# Reading a minibinder interface on L-dopachrome isomerase

A single phenylalanine stands out among the leucines, glutamines and lysines of this site on L-dopachrome isomerase from Gammaproteobacteria. The site spans two helical stretches and the loops beside them, and the binder was a 72-residue miniprotein. Every structure and outcome here reflects how a predictive model saw the interface, and none was measured in a laboratory.

Target sequence: MPYLKIDTNVSLSYDQKEELMIACSQLLSQLLQKPENYVMISVRAGAHMLFGGTTDPCAYLEFKSLGLPESSTPVFSEAVTKLLAKHTEIDKSRIYTEFSAPERHMWGWNGGTF

Starting binder: DEEKRRMLRAFRYAVKKYKKKYGGNYSKVIRAAAREAAESFGIYSLSDMNLIAFFYVLNVDLSGETFADLFR

Predicted structure:
């Protein structure tokens, strides 16, 4: 049920994307204390992005989970930003993360909802 | 600073301890290690998720490693 989507204008090699996705999957599992087999990671590198009037490196993250603890989003933001900056060298001031906790009936899985 | 380094050392020591106890259940290892390290410094009121995030950031800042590197 945890999902992290990463959009960035930084180009990443196949191996760099694999390493990033593996690290993200483990981090989300550990942060949310949910089995990693429920975690989905999506990386879209090399995108056309403009932020603050410039195409300098930037990223936009969508961090979603059922029951996402709203009181923890500041520390989750710091953790995912550190991870992404380490793997991409994007300045953390140019990384945004949107957090959301969908309602159960608005999330489908296995042909049903939660 | 010096206290943060001591906290990270306590956390990493606890990771080794709980790896022996829980094996490859990495989420359980990290949760237990974060709680034990935090309590050894008198921190009892923070949630497991906040502690895990705190030690993740501390580990990256002071060692340059991720949690994945702790289990390699």
């Amino acid at each position: 049920m945890p999902y992290l989507k990463i959009d960035t204008n930084v180009s990443l090699s196949y191996d760099q994307k694999e390493e990033l996705m593996i690290a993200c999957s483990q981090l989300l599992s550990q942060l949310l204390q949910k089995p990693e087999n429920y975690v989905m990671i999506s990386v879209r590198a090399g995108a056309h992005m403009l932020f603050g009037g410039t195409t300098d490196p930037c990223a936009y993250l969508e961090f979603k989970s059922l029951g996402l603890p709203e009181s923890s989003t500041p520390v989750f933001s710091e953790a995912v930003t550190k991870l992404l900056a380490k793997h991409t060298e994007i300045d953390k001031s140019r990384i945004y993360t949107e957090f959301s906790a969908p309602e159960r009936h608005m999330w489908g899985w296995n042909g049903g909802t939660f | 600073d010096e206290e943060k380094r001591r906290m990270l050392r306590a956390f990493r020591y606890a990771v080794k301890k709980y790896k022996k106890k829980y094996g490859g259940n990495y989420s359980k290892v990290i949760r237990a290690a974060a709680r034990e390290a935090a309590e050894s410094f008198g921190i009892y009121s923070l949630s497991d998720m906040n502690l895990i995030a705190f030690f993740y950031v501390l580990n990256v800042d002071l060692s340059g490693e991720t949690f994945a590197d702790l289990f390699r």

The starting binder had no reliably predicted placement. Each trial made mutations in the template, meaning the best binder so far, and was judged against it.

## The target's Q33 loop and F76 patch

Trial 1, S27->N + V60->I, ranked far higher and became the template. The binder now had a defined position. Its N27 hydrogen-bonded to the target's S29 and to the backbone of S29 and K34, while its own backbone bonded to Q33. Binder I60 rested against target K82. An amide, both donor and acceptor, plausibly suited the exposed backbone where this target helix ends, though neither mutation was tested alone.

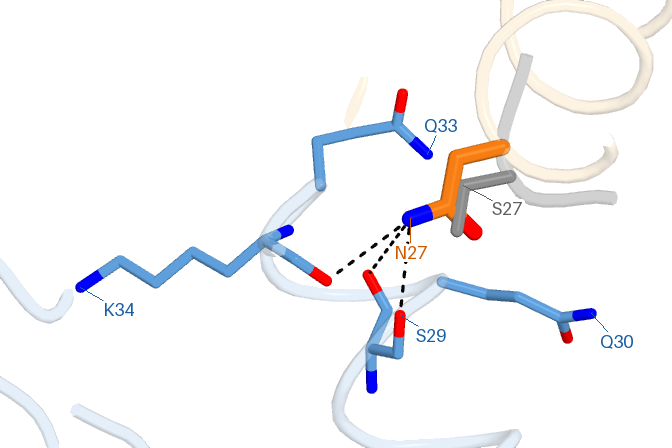
S27->N near target S29, Q30, Q33 and K34, with the old side chain gray, the new one orange and target residues blue. Dashes in these pictures mark polar contacts in a single prediction; only those that persist from model to model count as bonds in the text.

In trial 2, M49->N + V57->I was strongly favored by the calculation, and both were kept. Binder M49 had lain against target L32, P69 and F76. Asparagine gave up L32, retained the other two and hydrogen-bonded to the backbone of L31, probably adding a directional anchor beside a nonpolar patch. Binder I57 met target E78, A79 and K82 just as valine had, perhaps filling the space better.

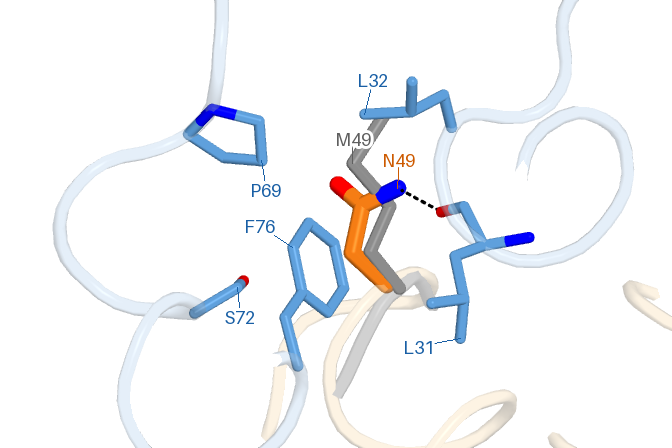
M49->N with target L31, L32, P69, S72 and F76.

Trial 3, N27->Y + E65->I, gave a much poorer predicted binder. Tyrosine spread over target Q33, K34 and P35 but lost asparagine's bonds to S29 and the K34 backbone. Binder E65 had only grazed target K86, and isoleucine found no lasting partner. The added ring surface apparently could not replace the hydrogen bonds.

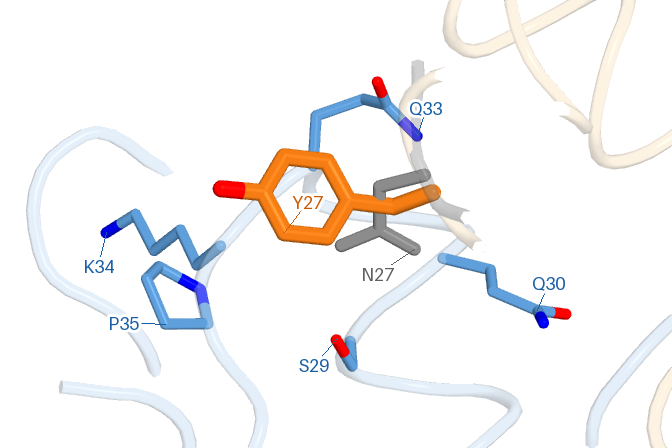
N27->Y with target S29, Q30, Q33, K34 and P35.

## The binder's third helix

Trial 4 combined A53->L + I57->L + F67->Y + A68->L and was expected to hurt greatly. No dependable placement remained. In the template, binder A53 sat against target V75 and F76, I57 against E78, A79 and K82, and F67 against Q30, with A68 just reaching Q26. Leucine may have been too large at position 53, but four simultaneous mutations left the cause open.

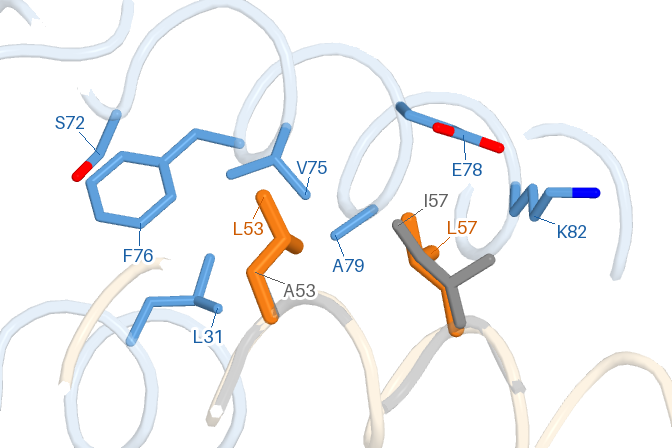
A53->L + I57->L, overlaid on the template's pose, with target L31, S72, V75, F76, E78, A79 and K82.

With I57->F + E65->K, trial 5 ranked far lower, and the model could not settle on a complex. A rigid ring may have fitted poorly where isoleucine had lain along target E78, A79 and K82. Lysine at binder position 65 could also have repelled the nearby target K86.

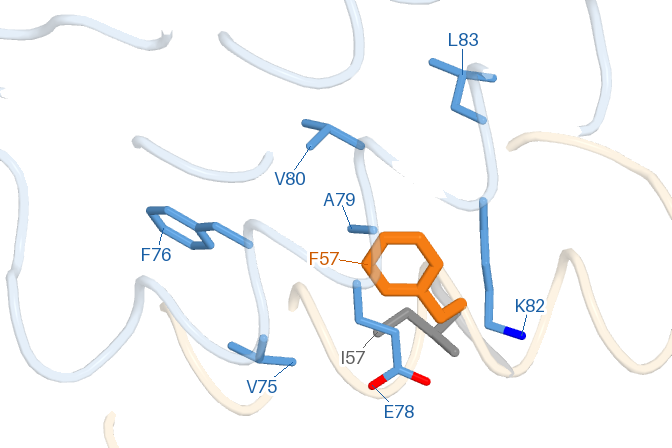
I57->F, overlaid on the template's pose, with target V75, F76, E78, A79, V80, K82 and L83.

The calculation heavily disfavored I30->V + N49->D in trial 6, leaving the binder's position uncertain. Binder I30 had made no persistent contact, whereas N49 had bonded to the backbone of target L31. Aspartate has asparagine's shape but lacks its side-chain donor, and a charge beside target P69 and F76 would probably be costly.

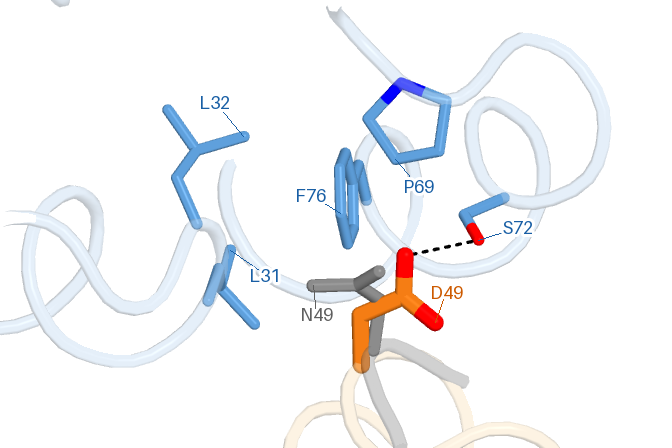
N49->D with target L31, L32, P69, S72 and F76.

Trial 7, N49->F + Y56->G, was expected to reduce affinity sharply and also yielded no trustworthy complex. Phenylalanine could not supply the side-chain bond to target L31. Glycine removed the ring that had leaned on target L27 and may have loosened the binder's helix.

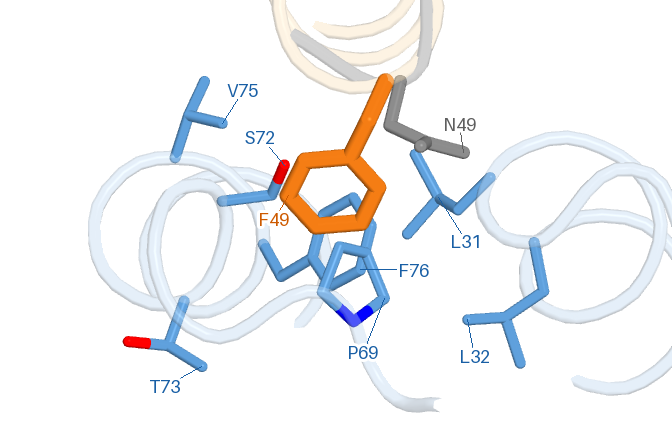
N49->F, overlaid on the template's pose, with target L31, L32, P69, S72, T73, V75 and F76.

## Across the two target helices

In trial 8, I30->V + S40->E + Y56->A was expected to help, and it became the template. Binder V30 reached target Q30, which isoleucine had not, while position 40 stayed out of contact. A56 only brushed target L27. Binder N27 exchanged its bond to the target's K34 backbone for one to Q30, and I60 gained contact with K82 and L83. Removing tyrosine's bulk perhaps let the helices settle together. The acceptance of V30 here also pointed to D49 as the likelier problem in trial 6.

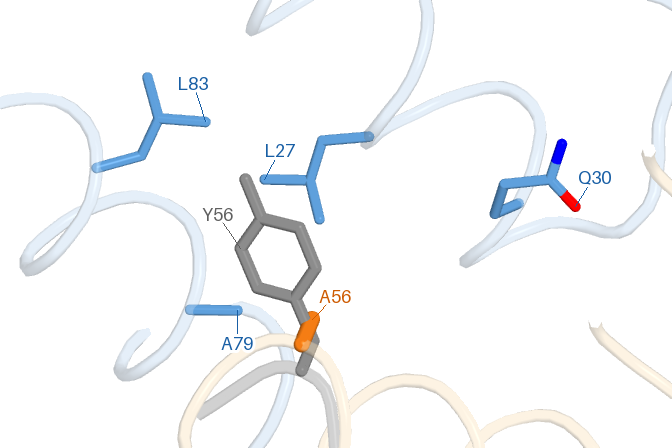
Y56->A with target L27, Q30, A79 and L83.

Trial 9, N49->W + F54->Y + D61->E + F67->L, ranked much lower. Tryptophan covered target L32, P69 and F76 without bonding to L31, much as methionine had. Binder E61 lost aspartate's salt bridge to target K82 despite carrying the same charge. Y54 pressed closer to target V75 and L67 still met Q30, but binder N27 and R31 lost bonds to target Q30 and Q33, respectively. The missing polar contacts probably outweighed the added nonpolar surface.

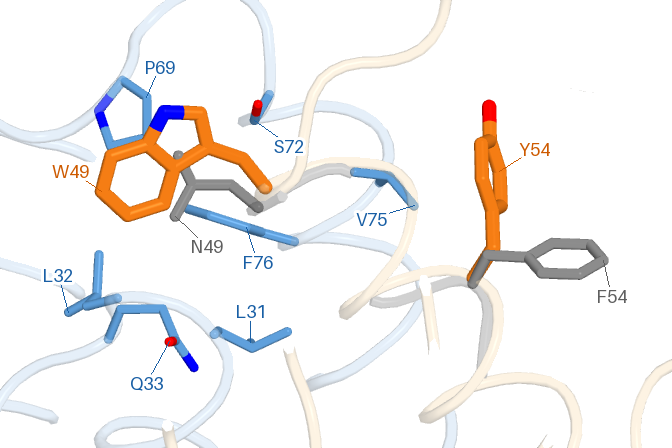
N49->W + F54->Y with target L31, L32, Q33, P69, S72, V75 and F76.

M7->Q + Y26->K + A68->V made trial 10 a poorer predicted binder. Binder V68 extended alanine's contact with target I22 to include Q26, and the backbone of K26 bonded to target Q30, which tyrosine had merely skimmed. However, binder A53 lost target F76, and N27 shifted a backbone partner from target S29 to K34. Position 7 had no regular target contact either way, so any effect there was presumably indirect.

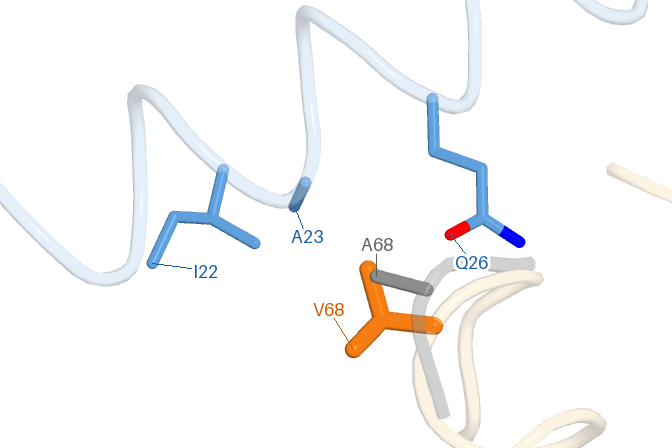
A68->V with target I22, A23 and Q26.

## Around the target's V75 and F76

Trial 11, N50->D + A53->D, was strongly disfavored, with no reliable docking. Binder N50 had hydrogen-bonded to target S72, and A53 had nestled against V75 and F76. A carboxylate on that nonpolar surface would shed water without finding a partner, a likely penalty.

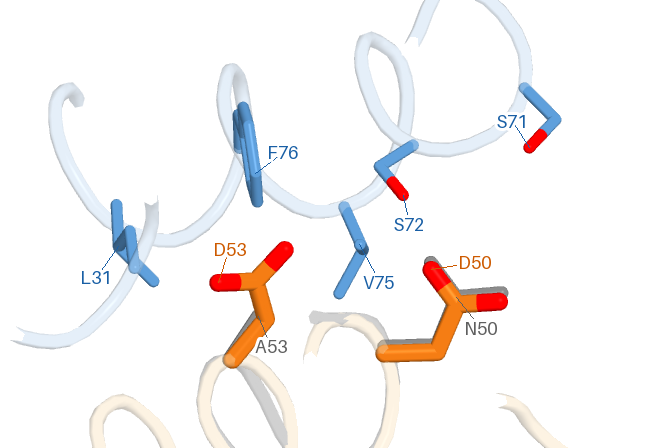
N50->D + A53->D, overlaid on the template's pose, with target L31, S71, S72, V75 and F76.

In trial 12, A53->T + F67->M was expected to hurt badly, and the placement again became uncertain. Threonine's branched, polar side chain may have crowded target V75 and F76, while methionine removed the flat ring that had rested on target Q30.

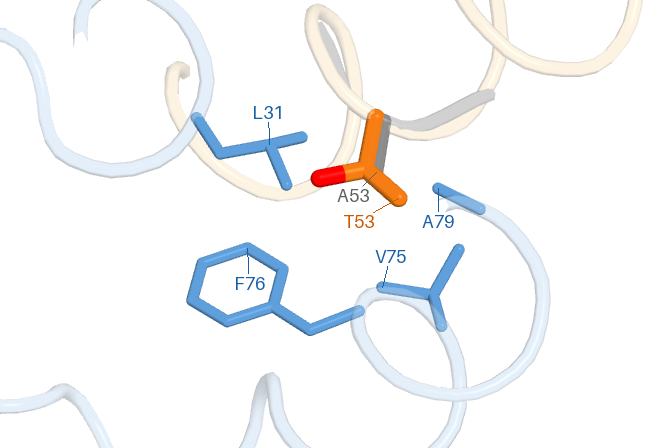
A53->T, overlaid on the template's pose, with target L31, V75, F76 and A79.

R31->N + A53->G, trial 13, ranked well below the template, by a large margin. Glycine lost target F76 and only just reached L31 and V75. The shorter binder N31 lost arginine's hydrogen bond to target Q33, and binder I60 parted from K82. Together, the variants at position 53 suggested room for a methyl group and little else, although each came with other mutations.

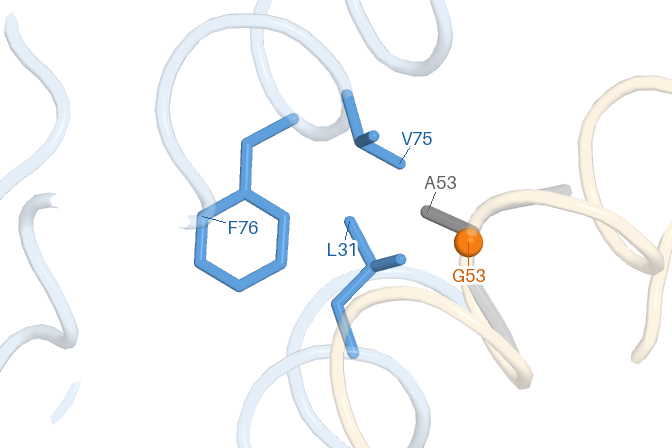
A53->G with target L31, V75 and F76.

Trial 14, N49->Q + F54->W + E65->F + A68->S, produced a far poorer predicted binder. Glutamine kept target F76 but lost P69 and the bond to L31, suggesting that the amide's reach mattered as well as its chemistry. Binder W54 remained marginal at target V75, and F65 found no partner. S68 traded contact with target I22 for a backbone bond to Q26, while binder G64 lost its bond to target K86.

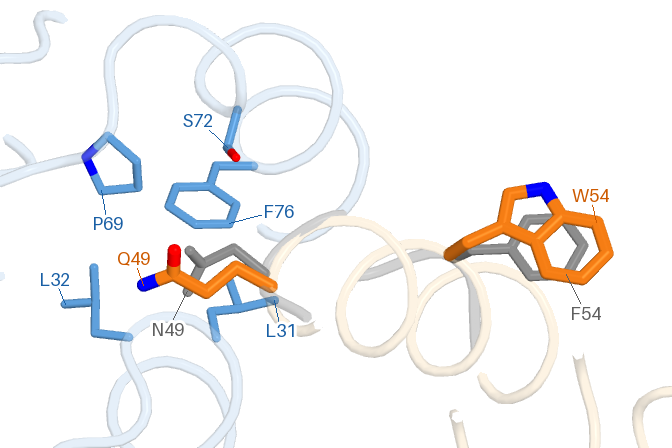
N49->Q + F54->W with target L31, L32, P69, S72 and F76.

## The edges of the site

For trial 15, N27->S + I60->Y was expected to reduce affinity greatly, and no clear placement emerged. Serine was probably too short to reproduce asparagine's bonds to target S29 and Q30. Tyrosine may have been too bulky where isoleucine had fitted against target K82 and L83.

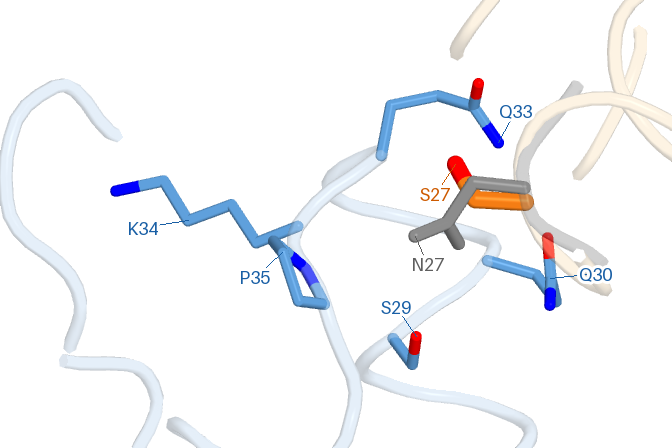
N27->S, overlaid on the template's pose, with target S29, Q30, Q33, K34 and P35.

Trial 16, Y26->K + F54->Y + N59->L + A68->V, was expected to enhance affinity and became the template. As in trial 10, the backbone of binder K26 bonded to target Q30, and V68 met I22 and Q26. This time binder A53 kept target F76 and N27 kept the S29 backbone, although G64 lost target K86 and T66 lost A23. The two trials differed only at binder positions 7, 54 and 59, which made little or no target contact, so direct contacts there did not explain the opposite outcomes.

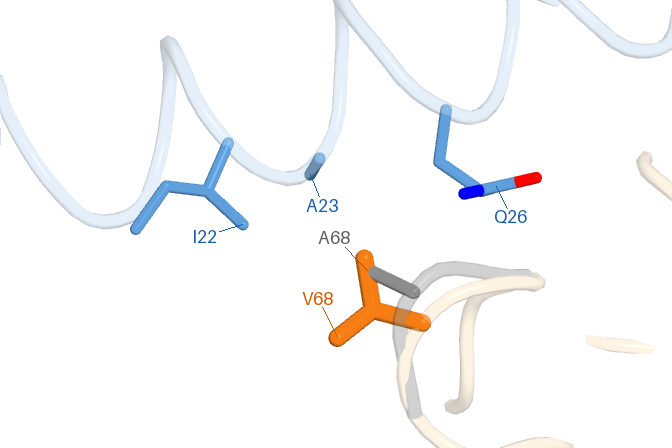
A68->V with target I22, A23 and Q26.

The calculation disfavored trial 17, I52->V + Y54->M + A56->F + F71->Y. Binder F56 bridged target L27, A79 and L83, far more than alanine had reached. Yet V52 kept target Q30 and L31 while losing Q33, Y71 lost a faint contact with Q30, and M54 remained peripheral. Binder N27 lost bonds to the target's S29 backbone and Q33, and I57 lost K82. The ring may have gained its contacts by displacing the binder elsewhere.

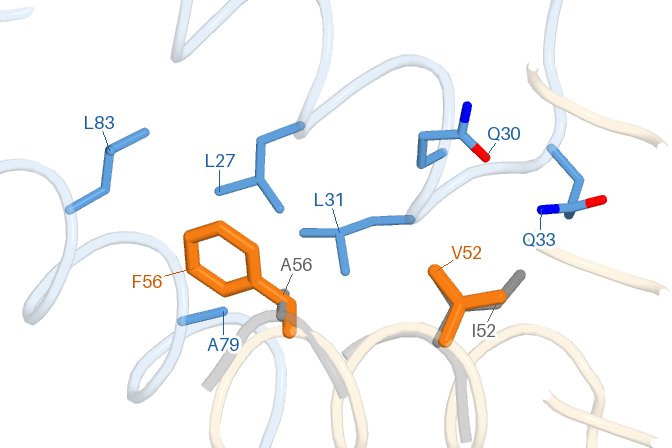
I52->V + A56->F with target L27, Q30, L31, Q33, A79 and L83.

Trial 18, N27->P + R31->V, ranked lower. Both new residues still touched target Q33, and proline kept the backbone bond to it. Gone were asparagine's bonds to target S29 and Q30, arginine's bond to Q33 and binder K26's bond to Q30. Shape alone seemed insufficient at this polar edge.

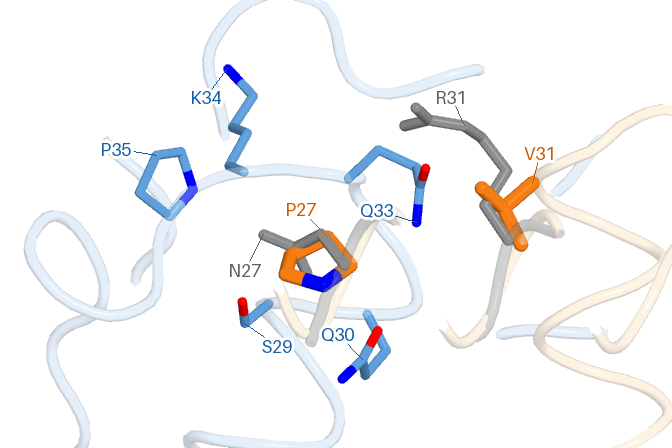
N27->P + R31->V with target S29, Q30, Q33, K34 and P35.

## What the target wants

The best design came from trial 16 and carried the mutations of trials 1, 2, 8 and 16. It ranked far above the start, with a confidently predicted interface.

Final binder: DEEKRRMLRAFRYAVKKYKKKYGGNKNKVVRAAAREAAEEFGIYSLSDNNLIAYFAILLIDLSGETFVDLFR

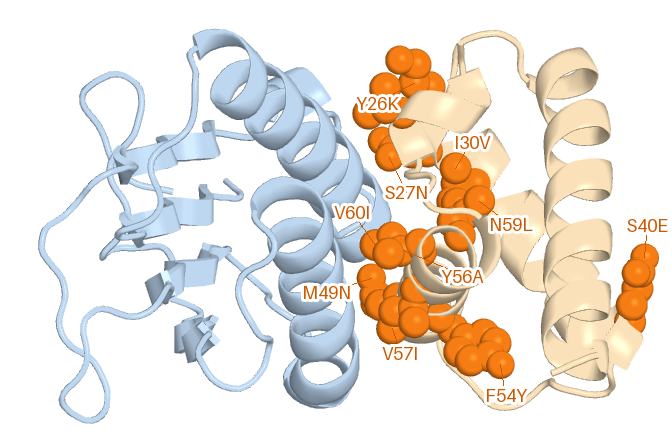
The whole final complex, with the target pale blue, the binder pale orange and side chains that differ from the start as orange spheres.

Because mutations always came in groups, the preferences at single positions remained inferences. The predictions favored asparagine at binder position 27, bonding to target S29, Q30 and Q33, supported by arginine at 31. They favored another asparagine at 49, bonding to the target's L31 backbone beside P69 and F76, with binder N50 reaching target S72.

Between and beyond these anchors, they favored compact nonpolar binder residues: alanine at 53 against target V75 and F76, isoleucine at 52 against Q30 and L31, and isoleucines at 57 and 60 along the stretch from E78 to L83. Binder D61 paired with target K82. On the other target helix, binder V30 met Q30, F67 met L27 and Q30, and V68 met I22 and Q26. Alanine suited binder position 56.

The predictions disfavored designs that replaced either anchoring asparagine, even with a close relative, or put anything but alanine at binder position 53. They also argued against carboxylates facing the target's F76 patch, and against adding aromatic rings at binder positions 56, 57 or 60.